The target is an SH3b domain-containing protein from Enterococcus.

Target sequence: MSKTNTPSRPLLKGENLPNKGTYKFTVATNVRTKPGLGHSVVAVYHSGDTITYIGKVIADGYVWLKYISGSGKVRYVAVV

Starting antibody Fv, with heavy (HC) and light (LC) chains each numbered sequentially: VH: QITLKESGPTLVKPTQTLTLTCTVSGFSLADNIVHWIRQPPGKALEWLGVITEEGLTLYNAAFMSRLTITKDNSKNQVVLTMNNMDPVDTATYYCARIPLTLDALDYWGQGTLVTVSS VL: DIQMTQSPSSLSASVGDRVTITCKASQDIGNFLAWYQQKPGKAPKLLIYDASSRYTGVPDRFSGSGYGTDFTFTISSLQPEDIATYFCQQVFLTQSTFGQGTKLEIK

Folding the sequences together gives this model.
Amino acid sequence: MSKTNTPSRPLLKGENLPNKGTYKFTVATNVRTKPGLGHSVVAVYHSGDTITYIGKVIADGYVWLKYISGSGKVRYVAVV
Amino acid sequence: QITLKESGPTLVKPTQTLTLTCTVSGFSLADNIVHWIRQPPGKALEWLGVITEEGLTLYNAAFMSRLTITKDNSKNQVVLTMNNMDPVDTATYYCARIPLTLDALDYWGQGTLVTVSS
Amino acid sequence: DIQMTQSPSSLSASVGDRVTITCKASQDIGNFLAWYQQKPGKAPKLLIYDASSRYTGVPDRFSGSGYGTDFTFTISSLQPEDIATYFCQQVFLTQSTFGQGTKLEIK
Repeated sequence: MSKTNTPSRPLLKGENLPNKGTYKFTVATNVRTKPGLGHSVVAVYHSGDTITYIGKVIADGYVWLKYISGSGKVRYVAVV
Repeated sequence: QITLKESGPTLVKPTQTLTLTCTVSGFSLADNIVHWIRQPPGKALEWLGVITEEGLTLYNAAFMSRLTITKDNSKNQVVLTMNNMDPVDTATYYCARIPLTLDALDYWGQGTLVTVSS
Repeated sequence: DIQMTQSPSSLSASVGDRVTITCKASQDIGNFLAWYQQKPGKAPKLLIYDASSRYTGVPDRFSGSGYGTDFTFTISSLQPEDIATYFCQQVFLTQSTFGQGTKLEIK
């Protein structure tokens, strides 16, 4: 009688990041108004840019970092 | 019709805590973003921080250890608290808003001069 | 931190002149830049947002342009009431920074 093991899902990129901190982009990254690929892009950040994020959410198969922009608006970026 | 007005002490001794209140009219704090900015006499504007419509805060790193911004939507008030004041903190302090539709400060208070001296 | 360098720090011009003021960001900030006018003893007033969009009620002689790191503010025909200090502000990433200001005087 053999056992079948269902492997746990692989961690998403960024899932092990702290719940808040700094993040340095490694690729050009779309900035969105809500977490998820279907939401409006309002900026593009560049490799080497850094944000201070205040939360993480999972949506559409990505970890999304939540942060406050310099104007005071809540924004989201996917860890890719 | 949209107004912001800063109020609080105009003279503070070194080491004391400054508390300034921004009272707003003509818009809701639940739907608008408020910034605090200061300007030392004859010098450039310095951004201090922001409170979002949801009550989240972001501070200038140079001030974040001694700066707190809070608000009370029902009182139309945003409060700046700055600990351990020093003579170099002498400035005119402004509150100003960013509406959800712009990324710029469209209405400013008149400002209040705070002098820090013995 | 993103630094905003304004040039010149002061200038003198005649009524009717075209005036140009620049801001340079230490890194690419897209179009997340605003321009303000501040008259002596008064709070700043918004002129331009999103680098090039004129705020409501702002005269057509005021304009802004630029994207990325280099931004220009222009007064196409200087008027006497335009005597002021002008500031740029960036609101990119998780911070905001003002330029040092440009004091504009009439000859």

Every structure and effect on binding described here is a computer prediction, not a measurement.

The first variant makes the change LC T94F, and its predicted effect is negative. In the starting design, our template, this CDR-L3 threonine rests against target I51, T52 and Y67 and hydrogen-bonds to the T52 backbone. Phenylalanine cannot make that side-chain bond, and its ring only grazes the target.

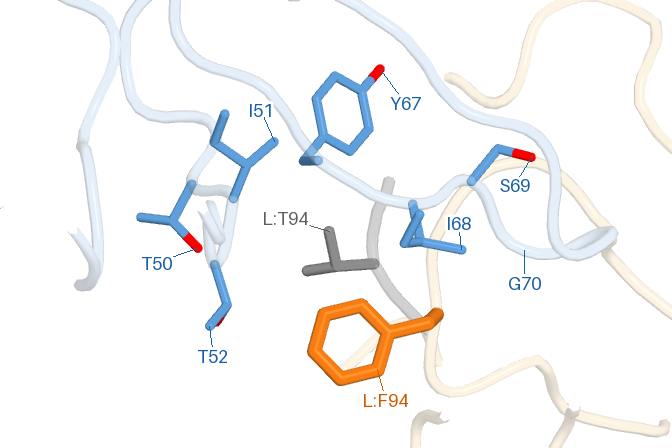
LC T94F, with the old side chain in gray, the new one in orange, and target residues including I51, T52 and Y67 in blue. The close-ups each come from a single predicted structure, whose polar contacts are dashed; some don't hold up in repeat predictions, and the text doesn't count them.

HC V50D, in CDR-H2, has a strongly negative predicted effect. Valine lies against target G72, whereas with aspartate the antibody cannot be placed reliably. A likely reason is the cost of burying a charge beside a glycine, which offers nothing to balance it.

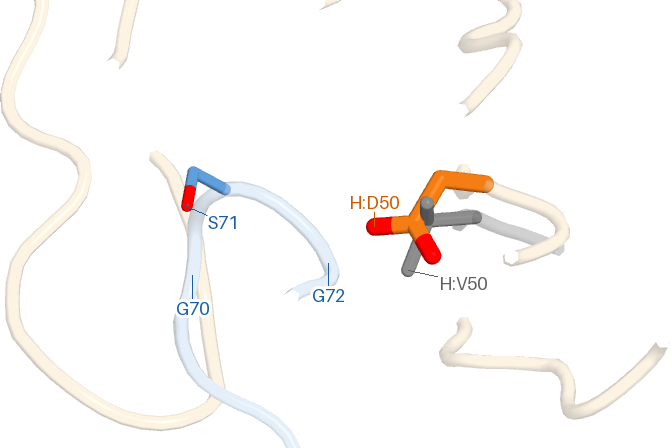
HC V50D beside target G70, S71 and G72.

For HC I33H, in CDR-H1, the predicted effect is negative. Histidine keeps isoleucine's contacts with target G72 and K73 and adds a hydrogen bond to the G72 backbone, while a backbone bond to K73 shifts from HC L100 to HC P99. These contacts do not explain the decline.

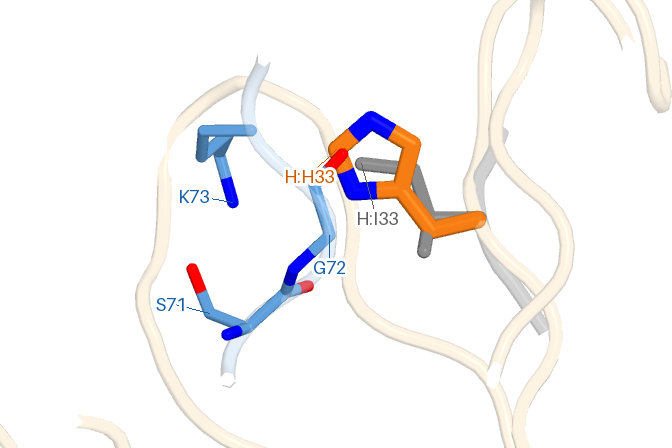
HC I33H with target S71, G72 and K73.

Pairing HC I98F with LC F32H also comes out negative in the prediction. In CDR-H3, the new ring reaches target K73 as well as S71, but HC D103 loses its hold on S71. In CDR-L1, histidine trades contact with target A43 for a hydrogen bond to the V42 backbone. Either change could be responsible.

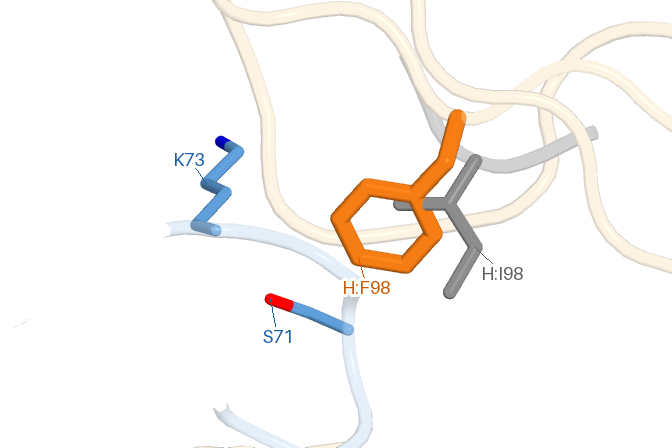
HC I98F next to target S71 and K73.

LC T94Q is predicted to be neutral, so the template stays. Glutamine preserves threonine's contacts, including the bond to the backbone of target T52, and adds one to the I68 backbone. Set beside the phenylalanine result, this suggests that the position suits a polar side chain able to bond with the target's main chain.

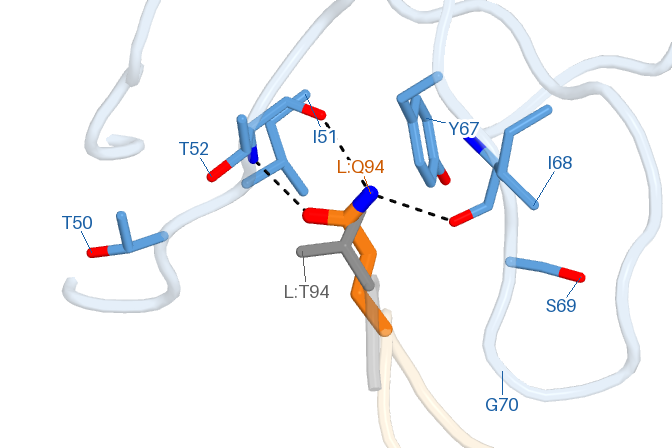
LC T94Q among target I51, T52, Y67 and I68.

Next door, LC L93I makes little predicted difference and is not kept. Isoleucine still leans on target Y45 but touches I51 instead of D49. Its backbone bond to target G70 disappears as LC V91 gains one to target S71, so gains and losses may cancel.

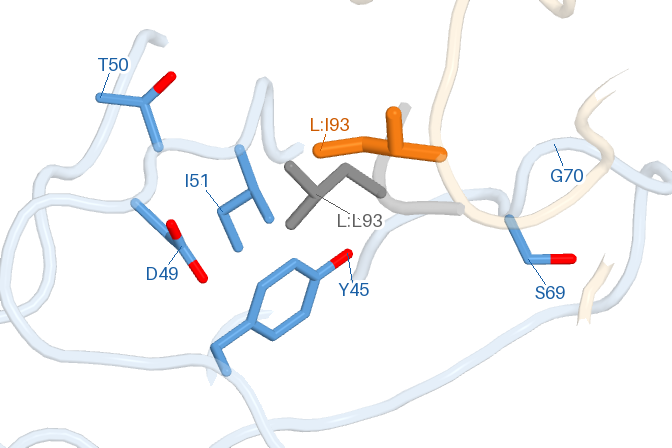
LC L93I with target Y45, D49, I51 and G70.

With HC I98W, the predicted effect is strongly negative. Isoleucine sits against target S71, and tryptophan leaves no dependable model of the complex. Both aromatic replacements here appear in poorer variants, hinting at limited room around that serine.

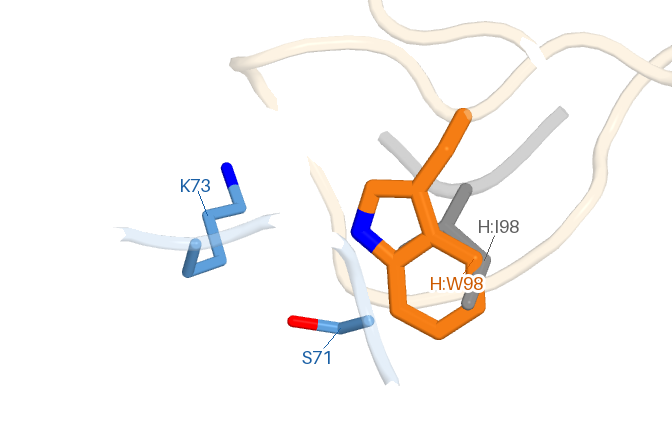
HC I98W near target S71 and K73.

The combination of HC P99Y and LC F32R has a large negative predicted effect. The CDR-H3 proline only brushed target K73, and tyrosine finds no lasting contact. Arginine gives up the packing against target A43 and hardly reaches V42, while CDR-L3 also loses contacts. The proline may help shape its loop, but the two changes cannot be separated here.

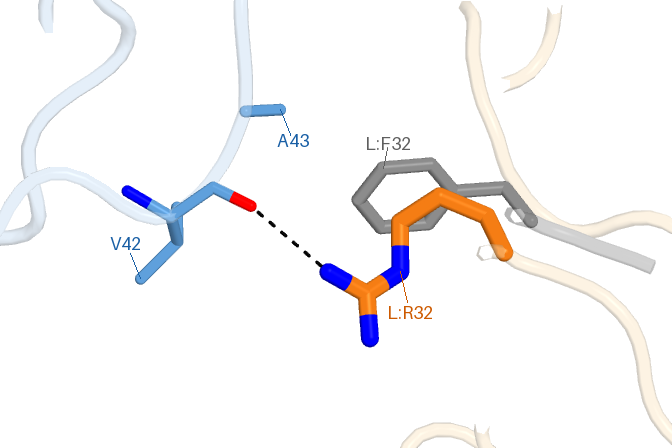
LC F32R beside target V42 and A43.

LC L93Q has a positive predicted effect, and this variant becomes the template. Like leucine, glutamine lies against target Y45, but its amide also hydrogen-bonds to that tyrosine. Although it drops leucine's contacts with target D49 and G70, LC V91 now makes backbone bonds to target G70 and S71. Since isoleucine was neutral, the polar tip plausibly makes the difference, outweighing some lost contacts elsewhere.

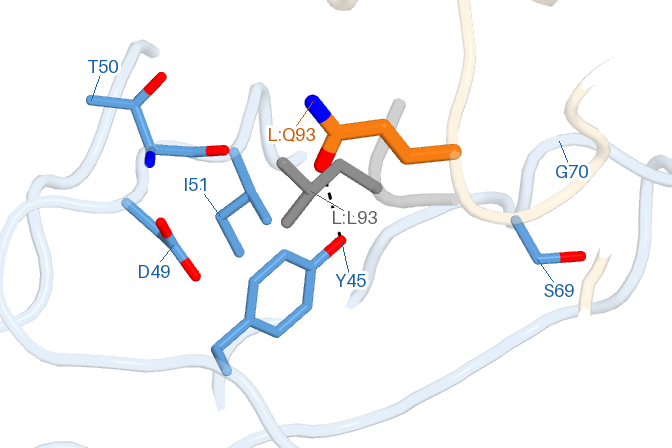
LC L93Q with target Y45, D49, T50 and G70.

Adding HC L102R and LC V91T to the new template is neutral in the prediction, and neither is retained. HC R102 keeps the backbone bond to target K73, while LC T91 keeps those to target G70 and S71. Main-chain bonds can survive a side-chain swap, and threonine is close to valine in shape, which probably explains the tolerance.

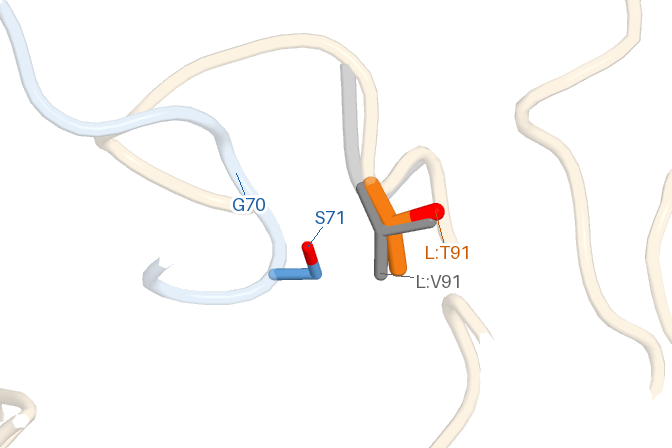
LC V91T against target G70 and S71.

When HC D103S comes with LC F92Y, the predicted effect is strongly negative. The CDR-H3 aspartate formed a salt bridge with target K73 and a hydrogen bond to S71; the shorter, uncharged serine scarcely reaches either. The new tyrosine adds bonds to target V44, Y45 and D49, though LC Q93 loses its own bond to Y45. The missing salt bridge is a natural suspect, but it is not tested alone.

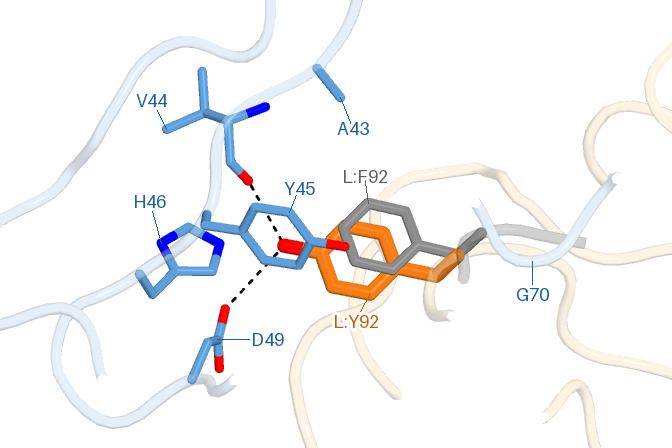
LC F92Y among target V44, Y45, H46 and D49.

HC H35L together with HC L56R gives a negative predicted effect. The CDR-H1 histidine touched target S71 and bonded to its backbone, and leucine does neither. In CDR-H2, arginine keeps the contact with target I68 and extends to I54, but brings its positive charge close to K66. The lost bond and the repulsion could both contribute.

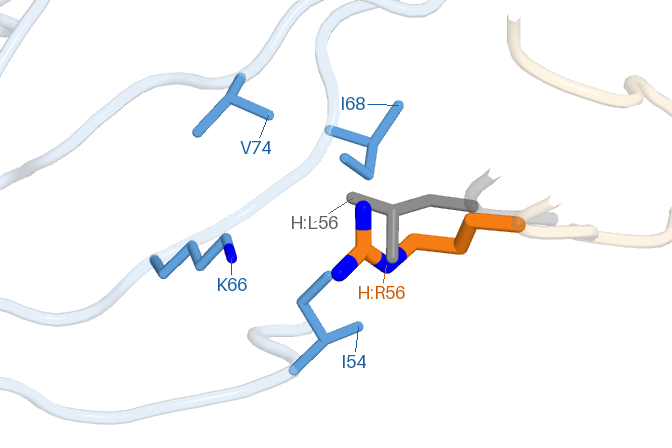
HC L56R with target I54, K66 and I68.

For HC I33K plus LC V91Q, the prediction is sharply negative. The old residues flanked the target stretch from G70 to K73, and the variant has no trustworthy docked arrangement. Lysine might repel target K73, or glutamine might crowd S71, but there are no contacts to check either idea against.

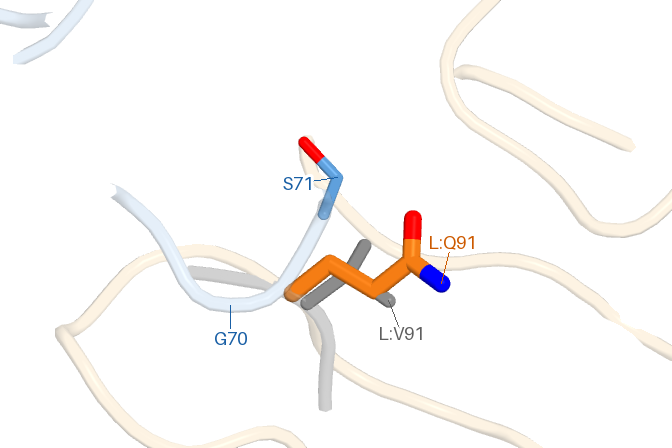
LC V91Q near target G70 and S71.

The next variant combines HC L58A with LC F32Y. Its predicted effect is positive, and both changes enter the template. In CDR-H2, alanine surrenders most of leucine's contact with target I68. In CDR-L1, the ring moves its packing from target A43 to V42 and gains a hydrogen bond to the V42 backbone. Histidine made that bond without the packing, so tyrosine may help by supplying both, although its share of the gain is not isolated.

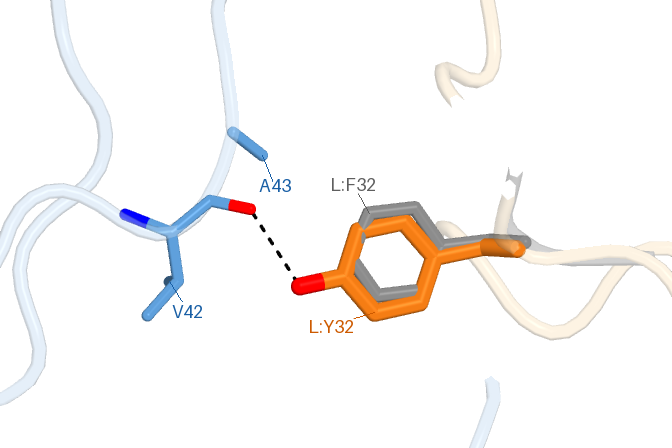
LC F32Y alongside target V42 and A43.

Against this template, HC I33V with HC P99L has a strongly negative predicted effect. Valine, one carbon smaller, loses isoleucine's snug contact with target G72 and K73. Leucine makes no stable contact in place of proline, and HC L102 loses its backbone bond to target K73. Thinner packing, an altered CDR-H3 shape, or both may be at work.

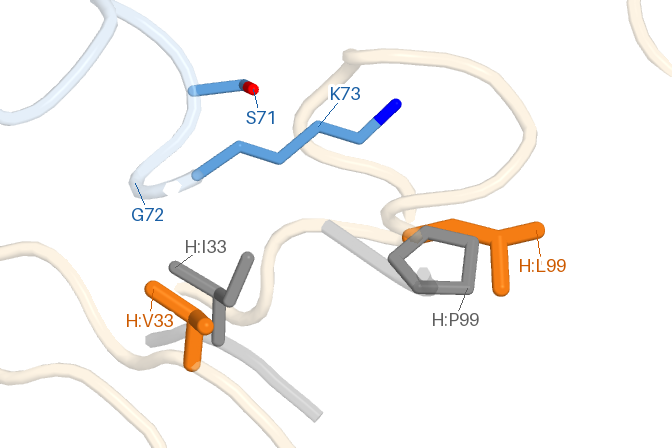
HC I33V and HC P99L with target S71, G72 and K73.

Introducing HC V50Y and HC A58Y is predicted to be strongly negative as well. Where the small residues only skimmed the target, HC Y50 meets target I68, S71 and G72 and bonds to the S69 backbone, while HC Y58 covers target I54 and I68. HC T52 and LC T94 both lose their packing against I68. The rings may displace useful neighbors, though the contacts alone do not account for so large a drop.

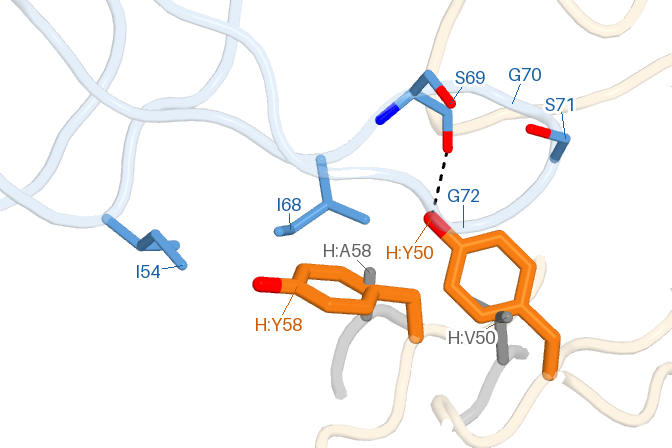
HC V50Y and HC A58Y with target I54, I68, S69, S71 and G72.

The best design overall carries HC L58A, LC F32Y and LC L93Q. Their combined predicted effect relative to the start is strongly positive, and the interface is modelled with confidence.

Final sequence: VH: QITLKESGPTLVKPTQTLTLTCTVSGFSLADNIVHWIRQPPGKALEWLGVITEEGLTAYNAAFMSRLTITKDNSKNQVVLTMNNMDPVDTATYYCARIPLTLDALDYWGQGTLVTVSS VL: DIQMTQSPSSLSASVGDRVTITCKASQDIGNYLAWYQQKPGKAPKLLIYDASSRYTGVPDRFSGSGYGTDFTFTISSLQPEDIATYFCQQVFQTQSTFGQGTKLEIK

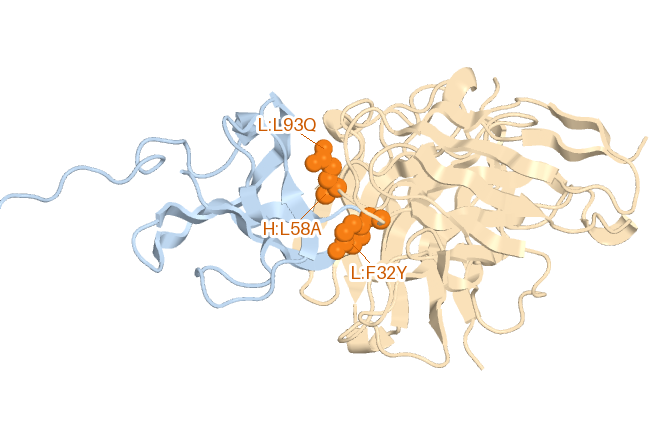
The whole final complex, with the target in pale blue, the binder in pale orange, and side chains that differ from the start as orange spheres.

The predictions favor a binder that surrounds the target from G70 to K73. HC I33 and HC I98 supply aliphatic packing, HC H35 bonds to the backbone of target S71, and HC D103 sets a negative charge against target K73. The backbones of HC L100, HC L102, LC V91 and LC F92 complete that grip.

Around this core, the models prefer side chains that can both pack and hydrogen-bond: glutamine at LC 93 against target Y45, threonine or glutamine at LC 94 near target I68, and possibly tyrosine at LC 32 against target V42.

They disfavor aspartate at HC 50, histidine at HC 33, and bulky rings at HC 98 or LC 94. On the weaker evidence of paired changes, they also favor keeping HC H35, P99 and D103, leaving HC 50 and 58 small, and avoiding positive side chains at HC 33 and 56, close to the target's lysines.